# Shaping a minibinder around a target phenylalanine

A phenylalanine projects from a helix at the heart of this site on the target, the beta subunit of a bacterial 2-oxoglutarate ferredoxin oxidoreductase.

Target sequence: MSSATLEATASAAPAADKLTKKILTADHPTWCPGCGDFAVLAAFYKVLEKLQYPHEKIVCVAGIGCSSRFPYFVNSHGIHFIHGRALPLATGISLSRPDVHVFVFGGDGDGFSIGGNHLNHAARKNVKLTYVIMDNFVYGLTKKQTSPTSPQGFKSKTDPSGSIDRPINPMKQLLASGATFIARTHAAQVKHMMDTFERAILHDGFSVVECLSECVMFYSGSFDDSTPRKGGVYDIIDETQHDVTDDVAAFKMADEPSPGKFGVYYQVERPTKNALEQKWIDSTQAKLAGLSQKEILKKRLETMR

Starting 71-residue minibinder: GEVDFSDFETLDELIEFAKKKFAEFRDATEEERVEMVKNPDFQELMAELVIAGEASDEDFEAFVDAYEAAN

Here is the predicted structure of the unmutated complex.
């Protein structure tokens, strides 16, 4: 009897997600061949489904450098998607709306070139949000520009004879920022990516996931050394041997030569800005009895100290 | 195969088509599955099923296994 009712309540997609003929037209974006954005999207939605997160309670914020089909797909299927200065907007939404789950999606150019100061600010406050960095070593799919993570010698529109800058080490920079959850995964390793996203989303704090995502159109072979099918190594962190609370060990691990390790590098529990603000509010209301209107009035009459 | 997404009038039609294609996927050999998941149109069909909450765990897991093998 209850199973028939449960089957009836497990209906198809929300009504707000109804697709129109215009969305299904030939000018509807399709996935680039070999692009990891499909896998990131699929993994994200499956994790939200597993966690039973309703789409209307989810806010995704993308930086200017997010040029994937990801924003189009997410926005057209009932999730709030906002373009702009991603981390300042996401921080403000997280702190002002305890009823929503906030996610930031961006390329390595957003996190490490344009948005670096805001990364440090969100990390220092330990703001409750999940930041997924889709790192493909190229600034934007359609522009083929050198990014802060591009290897030395990478030829691009902005560096046609090859990059002479020393690339940043994303994991070291994330560790130095003070983010309380730091992980690396790969879009081609969907099961690992889903596990990593789930852990990041469940973390109570500022979570950052570097998701390596090959851009075949502009930098084919960029991650071959971590792709087993191409002779590389996908070396998953063994947490029986790695203490995720040890930031010195995580920093040493981040210093390992390419391809390095994948999984959770660092995770600690620290009060969120969200929780500290709520605790301050609760403390102020405790002096006023922190009760319903009836309880506050009753307590004021009974317990004047 | 190629999919002409302009042929669908409603999301329900697309979802039903995708489910039929994944019935064919279930019957395919491991080698055939690896080739199928390389097709961007087939990737889009899986994405649509996942977003709609209509991708069965079995179909999704089989797709992921083939996708990881293809990449």
């Amino acid at each position: 009897m209850s199973s028939a009712t449960l089957e009836a309540t497990a209906s198809a997609a929300p009504a707000a997600d109804k697709l129109t003929k215009k969305i299904l037209t030939a000018d509807h974006p399709t996935w680039c061949p070999g692009c990891g954005d499909f896998a990131v999207l699929a993994a994200f939605y499956k994790v939200l489904e597993k966690l039973q997160y309703p789409h209307e309670k989810i806010v995704c914020v993308a930086g200017i450098g997010c040029s994937s089909r990801f924003p189009y797909f997410v926005n057209s299927h009932g999730i709030h998607f906002i373009h702009g200065r991603a981390l300042p907007l996401a921080t403000g939404i997280s702190l002002s709306r305890p009823d929503v789950h906030v996610f930031v999606f961006g390329g390595d150019g957003d996190g490490f070139s344009i948005g670096g100061n805001h990364l440090n600010h969100a990390a220092r406050k330990n703001v409750k949000l999940t930041y997924v960095i889709m790192d493909n070593f190229v600034y934007g799919l359609t522009k083929k520009q050198t990014s802060p993570t591009s290897p030395q010698g990478f030829k691009s529109k902005t560096d046609p004879s090859g990059s002479i800058d020393r690339p940043i080490n994303p994991m070291k920079q994330l560790l130095a920022s003070g983010a309380t959850f730091i992980a690396r995964t790969h879009a081609a390793q969907v099961k690992h990516m889903m596990d990593t996203f789930e852990r990041a989303i469940l973390h109570d704090g500022f979570s950052v996931v570097e998701c390596l995502s090959e851009c075949v159109m502009f930098y084919s072979g960029s991650f071959d050394d971590s792709t087993p099918r191409k002779g590389g190594v996908y070396d998953i962190i063994d947490e029986t041997q790695h203490d995720v609370t040890d930031d010195v060990a995580a920093f040493k691990m981040a210093d390992e030569p390419s391809p390095g390790k994948f999984g959770v590098y660092y995770q600690v529990e620290r009060p969120t800005k969200n929780a500290l603000e709520q605790k301050w509010i609760d403390s102020t209301q405790a002096k006023l009895a922190g009760l319903s209107q009836k309880e506050i009035l009753k307590k004021r009459l009974e317990t004047m100290r | 195969g190629e999919v002409d997404f302009s042929d669908f009038e409603t999301l329900d039609e697309l979802i039903e088509f995708a489910k039929k294609k994944f019935a064919e996927f279930r019957d395919a050999t491991e080698e055939e599955r690896v080739e199928m998941v390389k097709n961007p149109d087939f990737q889009e069909l899986m994405a649509e099923l996942v977003i709609a909450g209509e991708a069965s765990d079995e179909d999704f897991e089989a797709f992921v296994d083939a996708y990881e093998a293809a990449n």

That phenylalanine, target F38, initially meets Q43, M46 and A47 on the binder's third helix and F63 and Y67 on its fourth. All substitutions below are in the binder. Every structure and outcome is computed, not measured in an assay.

## Step 1: F60L+N71K

Is F60L+N71K predicted to be beneficial, detrimental or neutral? Strongly detrimental, so the starting design stays. In helix 4, F60 rests against target K46 and M194, while the terminal N71 makes a backbone hydrogen bond to target R229. The variant cannot be placed reliably on the target, and neither substitution can be blamed alone.

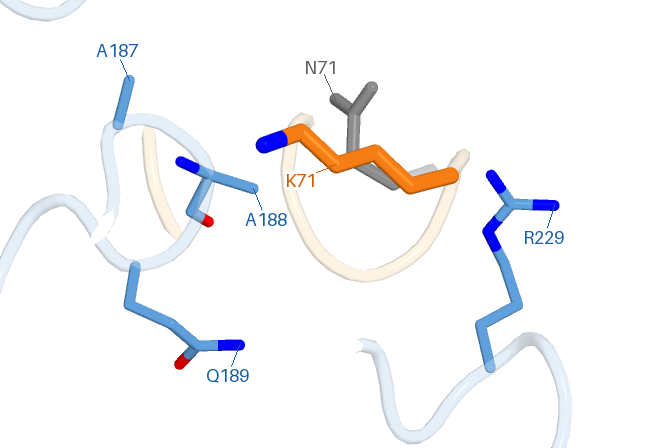
N71K is overlaid on the earlier pose near target A187, A188, Q189 and R229, with the old side chain gray, the new one orange and target residues blue. Dashes in these pictures mark polar contacts in a single prediction; the discussion ignores those that don't recur across predictions.

## Step 2: A47L

Can the A47L variant out-bind the best design so far? Yes, it is predicted to, and A47L is carried forward. Alanine at this helix 3 position reaches only target F38, whereas leucine also meets W31, L41, A42 and F73. The larger side chain probably fills a hydrophobic hollow that a methyl group leaves mostly empty.

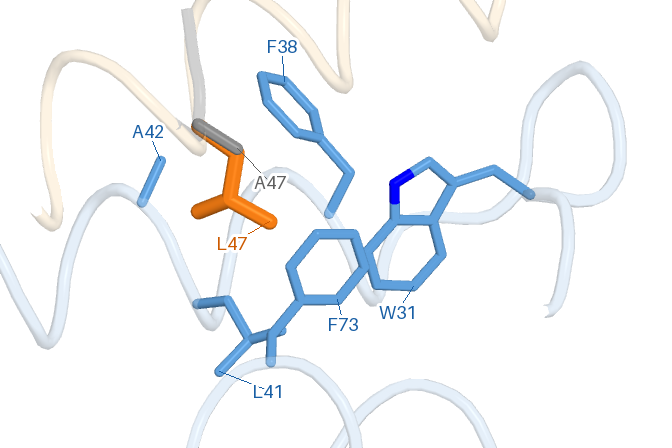
A47L is shown with target W31, F38, L41, A42 and F73.

## Step 3: E68I

What does E68I do to the binder's predicted affinity? It lowers it sharply, so glutamate stays. From helix 4, E68 lies against target Q189 and K191 and hydrogen-bonds to the backbone of V190 and K191. Isoleucine keeps only the packing against K191. Its side chain cannot accept hydrogen bonds, which likely explains the loss.

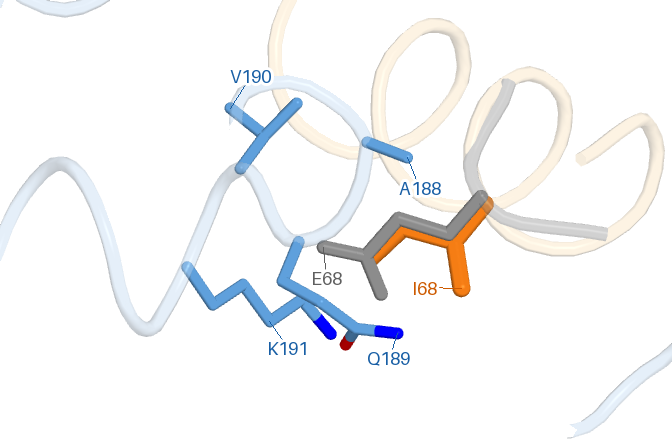
E68I appears beside target A188, Q189, V190 and K191.

## Step 4: N71W

Which is predicted to bind more tightly, the N71W variant or the best design so far? Neither; they look equivalent, and N71 stays. This last binder residue now only grazes target A188, T227 and R229. Tryptophan reaches target G34, but a contact from a potentially mobile chain end may be worth little.

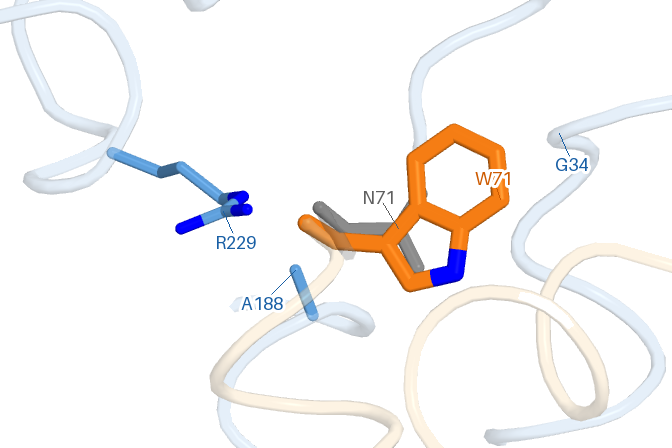
N71W is drawn with target G34, A188 and R229.

## Step 5: E68L

Does E68L count as beneficial, detrimental or neutral? It is predicted to be highly detrimental and is dropped. No dependable pose emerges, but leucine, like isoleucine, cannot reproduce glutamate's hydrogen bonds to the backbone of target V190 and K191. Both results suggest that this position needs a hydrogen-bond acceptor more than hydrophobic bulk.

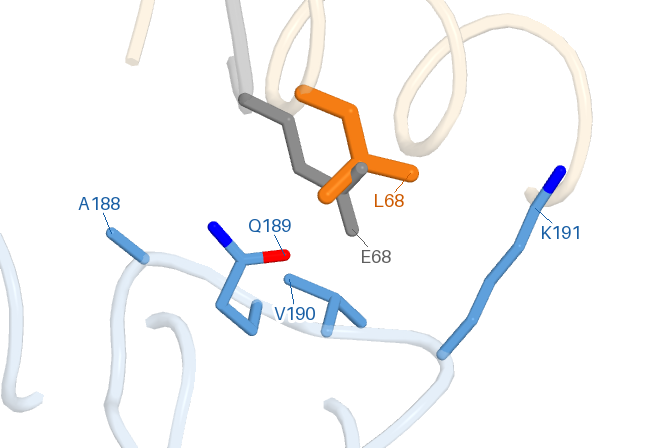
E68L is shown near target A188, Q189, V190 and K191.

## Step 6: F8L+Y67Q

Can the F8L+Y67Q variant bind more tightly than the best design so far? No, it falls far short in the prediction and is discarded. The loop residue F8 only brushes target K21 and L24, while Y67 sits against target F38, A39 and V190. Losing the tyrosine ring seems the likelier cause, but the substitutions come together and the variant's pose is uncertain.

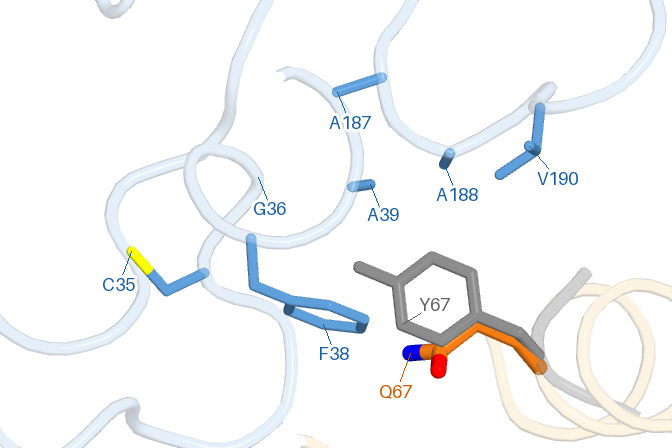
Y67Q appears with target residues including F38, A39 and V190.

## Step 7: T10Y

How does T10Y affect predicted affinity? It holds steady, so T10 stays. Threonine in this loop hardly reaches target L24, while tyrosine leans on target K18. Binder L11, L14 and E48 gain contacts with target L19 or K21, but binder S6 and P40 lose theirs with target T25 and P33. The gains and losses may cancel.

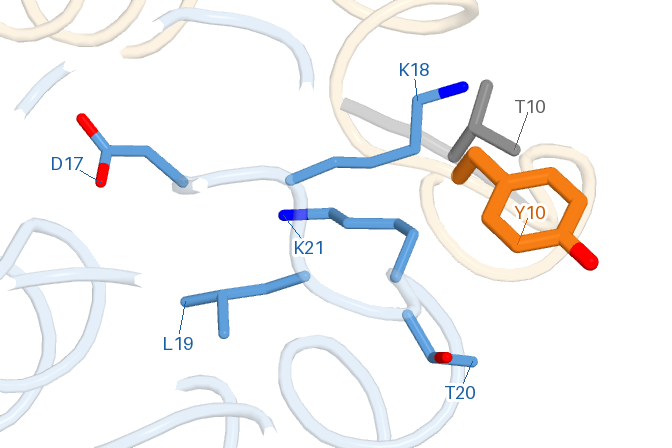
T10Y is shown beside the target stretch from D17 to K21.

## Step 8: N71Y

Between the N71Y variant and the best design so far, which binds more tightly? Neither, by prediction, so asparagine remains. Tyrosine replaces its glancing contacts with packing on target G34 and a backbone hydrogen bond to target R229, while binder S6 leaves target T25. As with tryptophan, an aromatic ring here seems to add little.

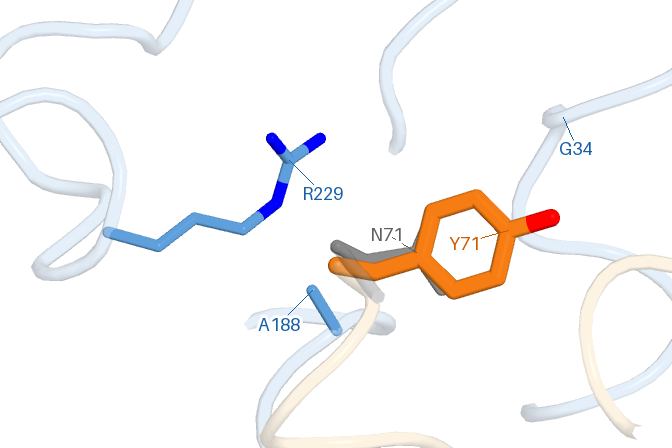
N71Y is drawn near target G34, A188 and R229.

## Step 9: F60Y+F63M

Which describes F60Y+F63M: beneficial, detrimental or neutral? Severely detrimental in the prediction, so both phenylalanines stay. F60 contacts target K46 and M194, and F63 contacts target F38. The variant has no trustworthy pose. An added hydroxyl may be hard to bury, or methionine may replace a flat ring poorly, but the pair leaves this unresolved.

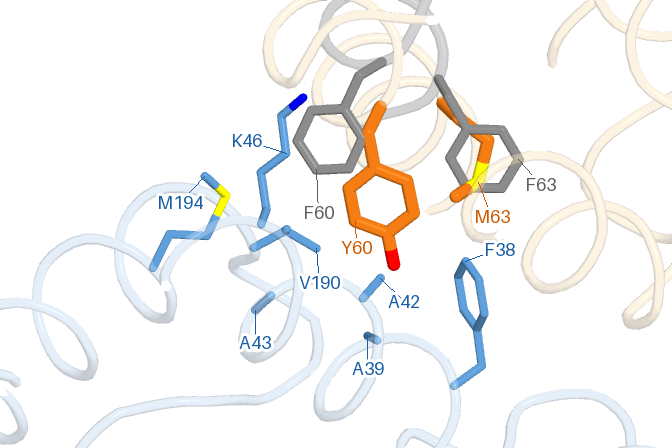
F60Y+F63M is overlaid on the earlier pose, with target residues including F38, K46 and M194.

## Step 10: E44R+A69W

Can the E44R+A69W variant out-bind the best design so far? Yes, the prediction says it can, and both substitutions are kept. In helix 3, E44 hydrogen-bonds to target H28, forms a salt bridge with target R69 and touches target F73. Arginine instead lies against H28 and hydrogen-bonds to the backbone of target I23. Binder position 69 only skims target R229 before and after. Arginine's long reach may outweigh the lost salt bridge, though its effect is not isolated.

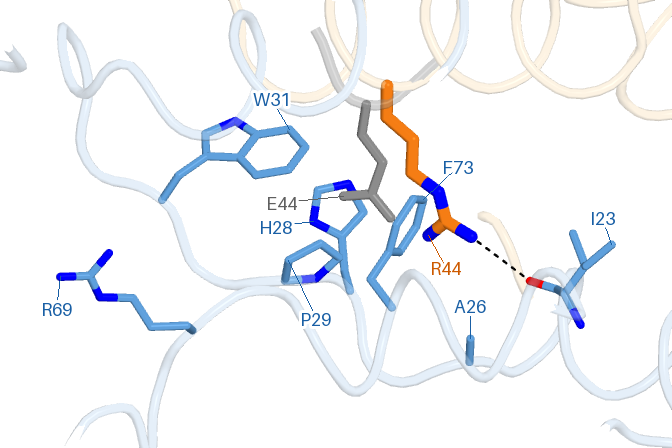
E44R is shown with target residues including I23, H28, R69 and F73.

## Step 11: S6W

What does S6W do to modelled affinity? It lowers it, and serine stays. S6, in a loop, makes only faint contact with target L24. Tryptophan lies on target T25 and makes a backbone hydrogen bond to target K21. Other contacts also form, but binder I51 loses target F73. That loss may matter, though the contacts give no clear explanation.

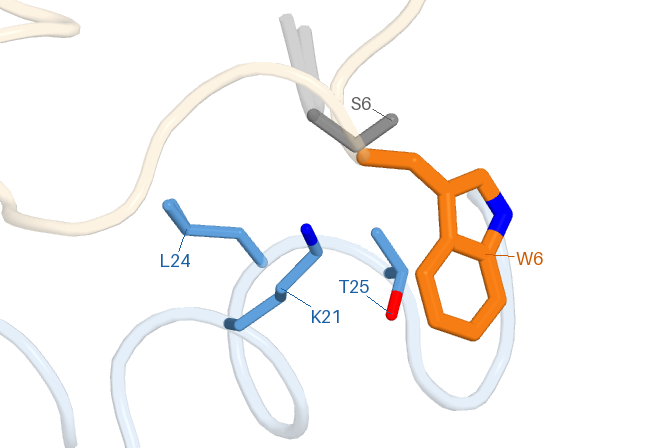
S6W appears beside target K21, L24 and T25.

## Step 12: A55V+Y67Q

Which holds the target more tightly, the A55V+Y67Q variant or the best design so far? The best design so far is predicted to, and it stands. Valine turns a marginal loop contact with target K46 into a backbone hydrogen bond. Glutamine keeps target A39 but loses F38 and V190, and binder D65 and E68 lose bonds to target K191. This second setback involving Y67Q suggests that the ring matters, although Y67Q is never tested alone.

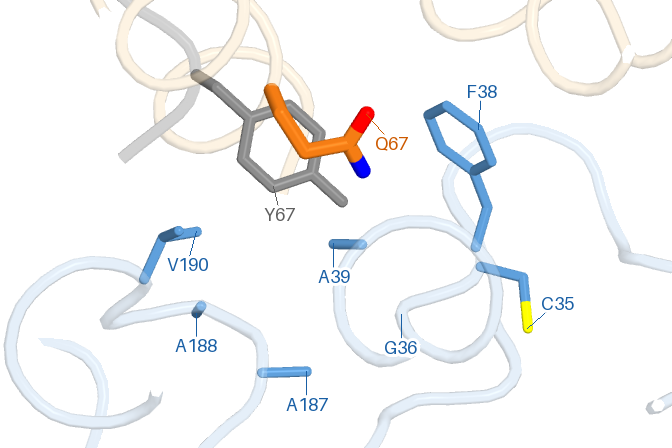
Y67Q is drawn with target residues including F38, A39, A188 and V190.

## Step 13: V3I

Is V3I expected to be beneficial, detrimental or neutral? Neutral, so valine stays. Neither side chain makes lasting contact with the target from this loop, which probably explains why a little extra bulk goes unnoticed. Binder E48 loses a hydrogen bond to target H77 at no evident cost.

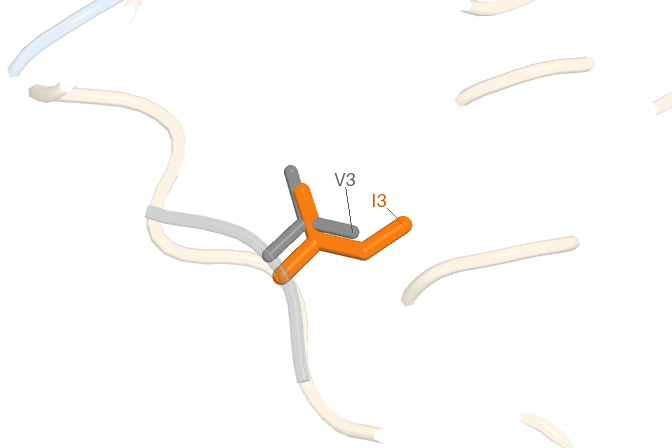
V3I is shown with no target residue close enough to draw.

## Step 14: F5Q+A70P

Can the F5Q+A70P variant out-bind the best design so far? No, its predicted binding falls short, and it is dropped. The loop residue F5 rests on target H28, a contact glutamine does not sustain. In helix 4, proline loses A70's backbone hydrogen bond to target R229. The binder also shifts, gaining contacts elsewhere. Either the missing ring or proline's tendency to disrupt helices could be responsible.

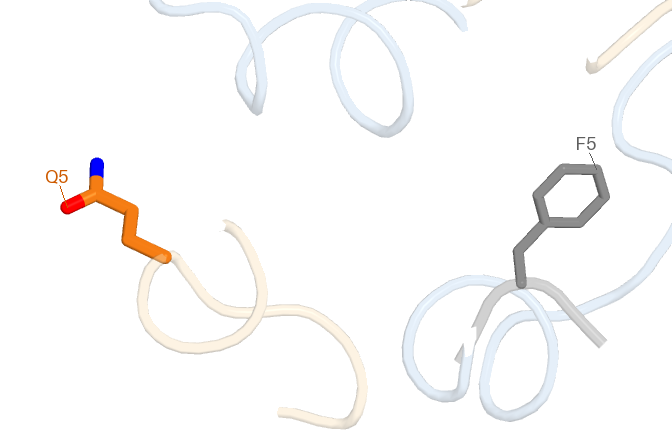
F5Q is shown with the old binder overlaid on the new pose and no target residue near enough to draw.

## Step 15: Q43Y+I51D

What happens to predicted affinity with Q43Y+I51D? It drops steeply, so neither helix 3 substitution is kept. Tyrosine still meets target F38 but lacks Q43's hydrogen bond to target W31. Aspartate retains I51's contacts with target Y45 and H77 and adds a hydrogen bond to H77, but loses target F73. Burying a charge among aromatic rings is plausibly costly, though Q43Y may contribute too.

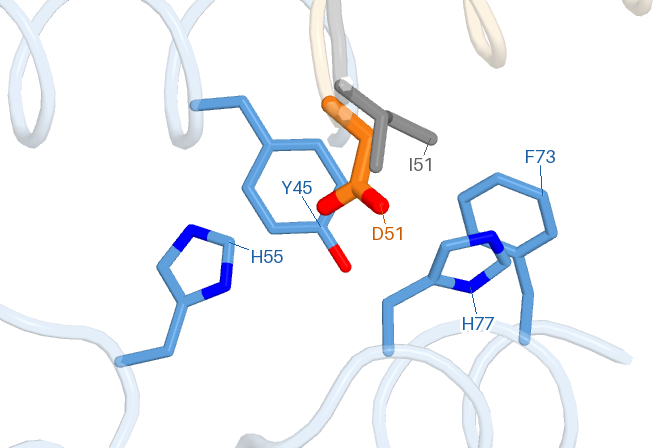
I51D appears with target Y45, H55, F73 and H77.

## Step 16: M46F+A55I

Of the M46F+A55I variant and the best design so far, which binds more tightly? The variant is predicted to, and both substitutions are kept. In helix 3, M46 touches target F38, while phenylalanine covers both F38 and A42. The loop position 55 goes from brushing target K46 to having no stable contact. Improved aromatic packing is the likelier explanation, but the pair does not isolate it.

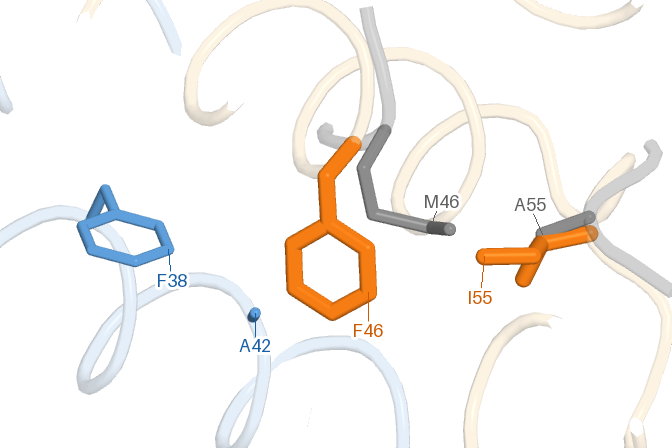
M46F+A55I is shown with target F38 and A42.

## The resulting design

The best design overall carries E44R+M46F+A47L+A55I+A69W. It is predicted to bind far better than the start, with a confidently modelled interface.

Final sequence: GEVDFSDFETLDELIEFAKKKFAEFRDATEEERVEMVKNPDFQRLFLELVIAGEISDEDFEAFVDAYEWAN

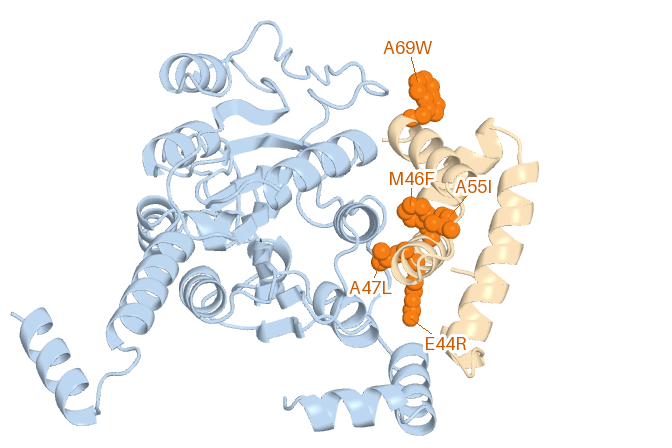
The final complex shows the target in pale blue and the binder in pale orange, with side chains that differ from the start as orange spheres.

## What this target wants

The predictions favor hydrophobic cover over target F38 and its neighbors, supplied by binder helices 3 and 4. Leucine at binder position 47 has the clearest support. Binder F46, I51, F60, F63 and Y67 extend this nonpolar surface, although the evidence for them comes from paired substitutions.

Around that core, the predictions favor well-placed polar groups: above all binder E68, bonding to the backbone of target V190 and K191, and more tentatively binder R44 beside target H28.

They argue against hydrophobic replacements for binder E68 and, less certainly, against a charge at position 51, proline at 70 or changes to the phenylalanines and tyrosine of helix 4. The aromatic side chains tried at the binder's peripheral positions 6, 10 and 71 add contacts without improving predicted binding.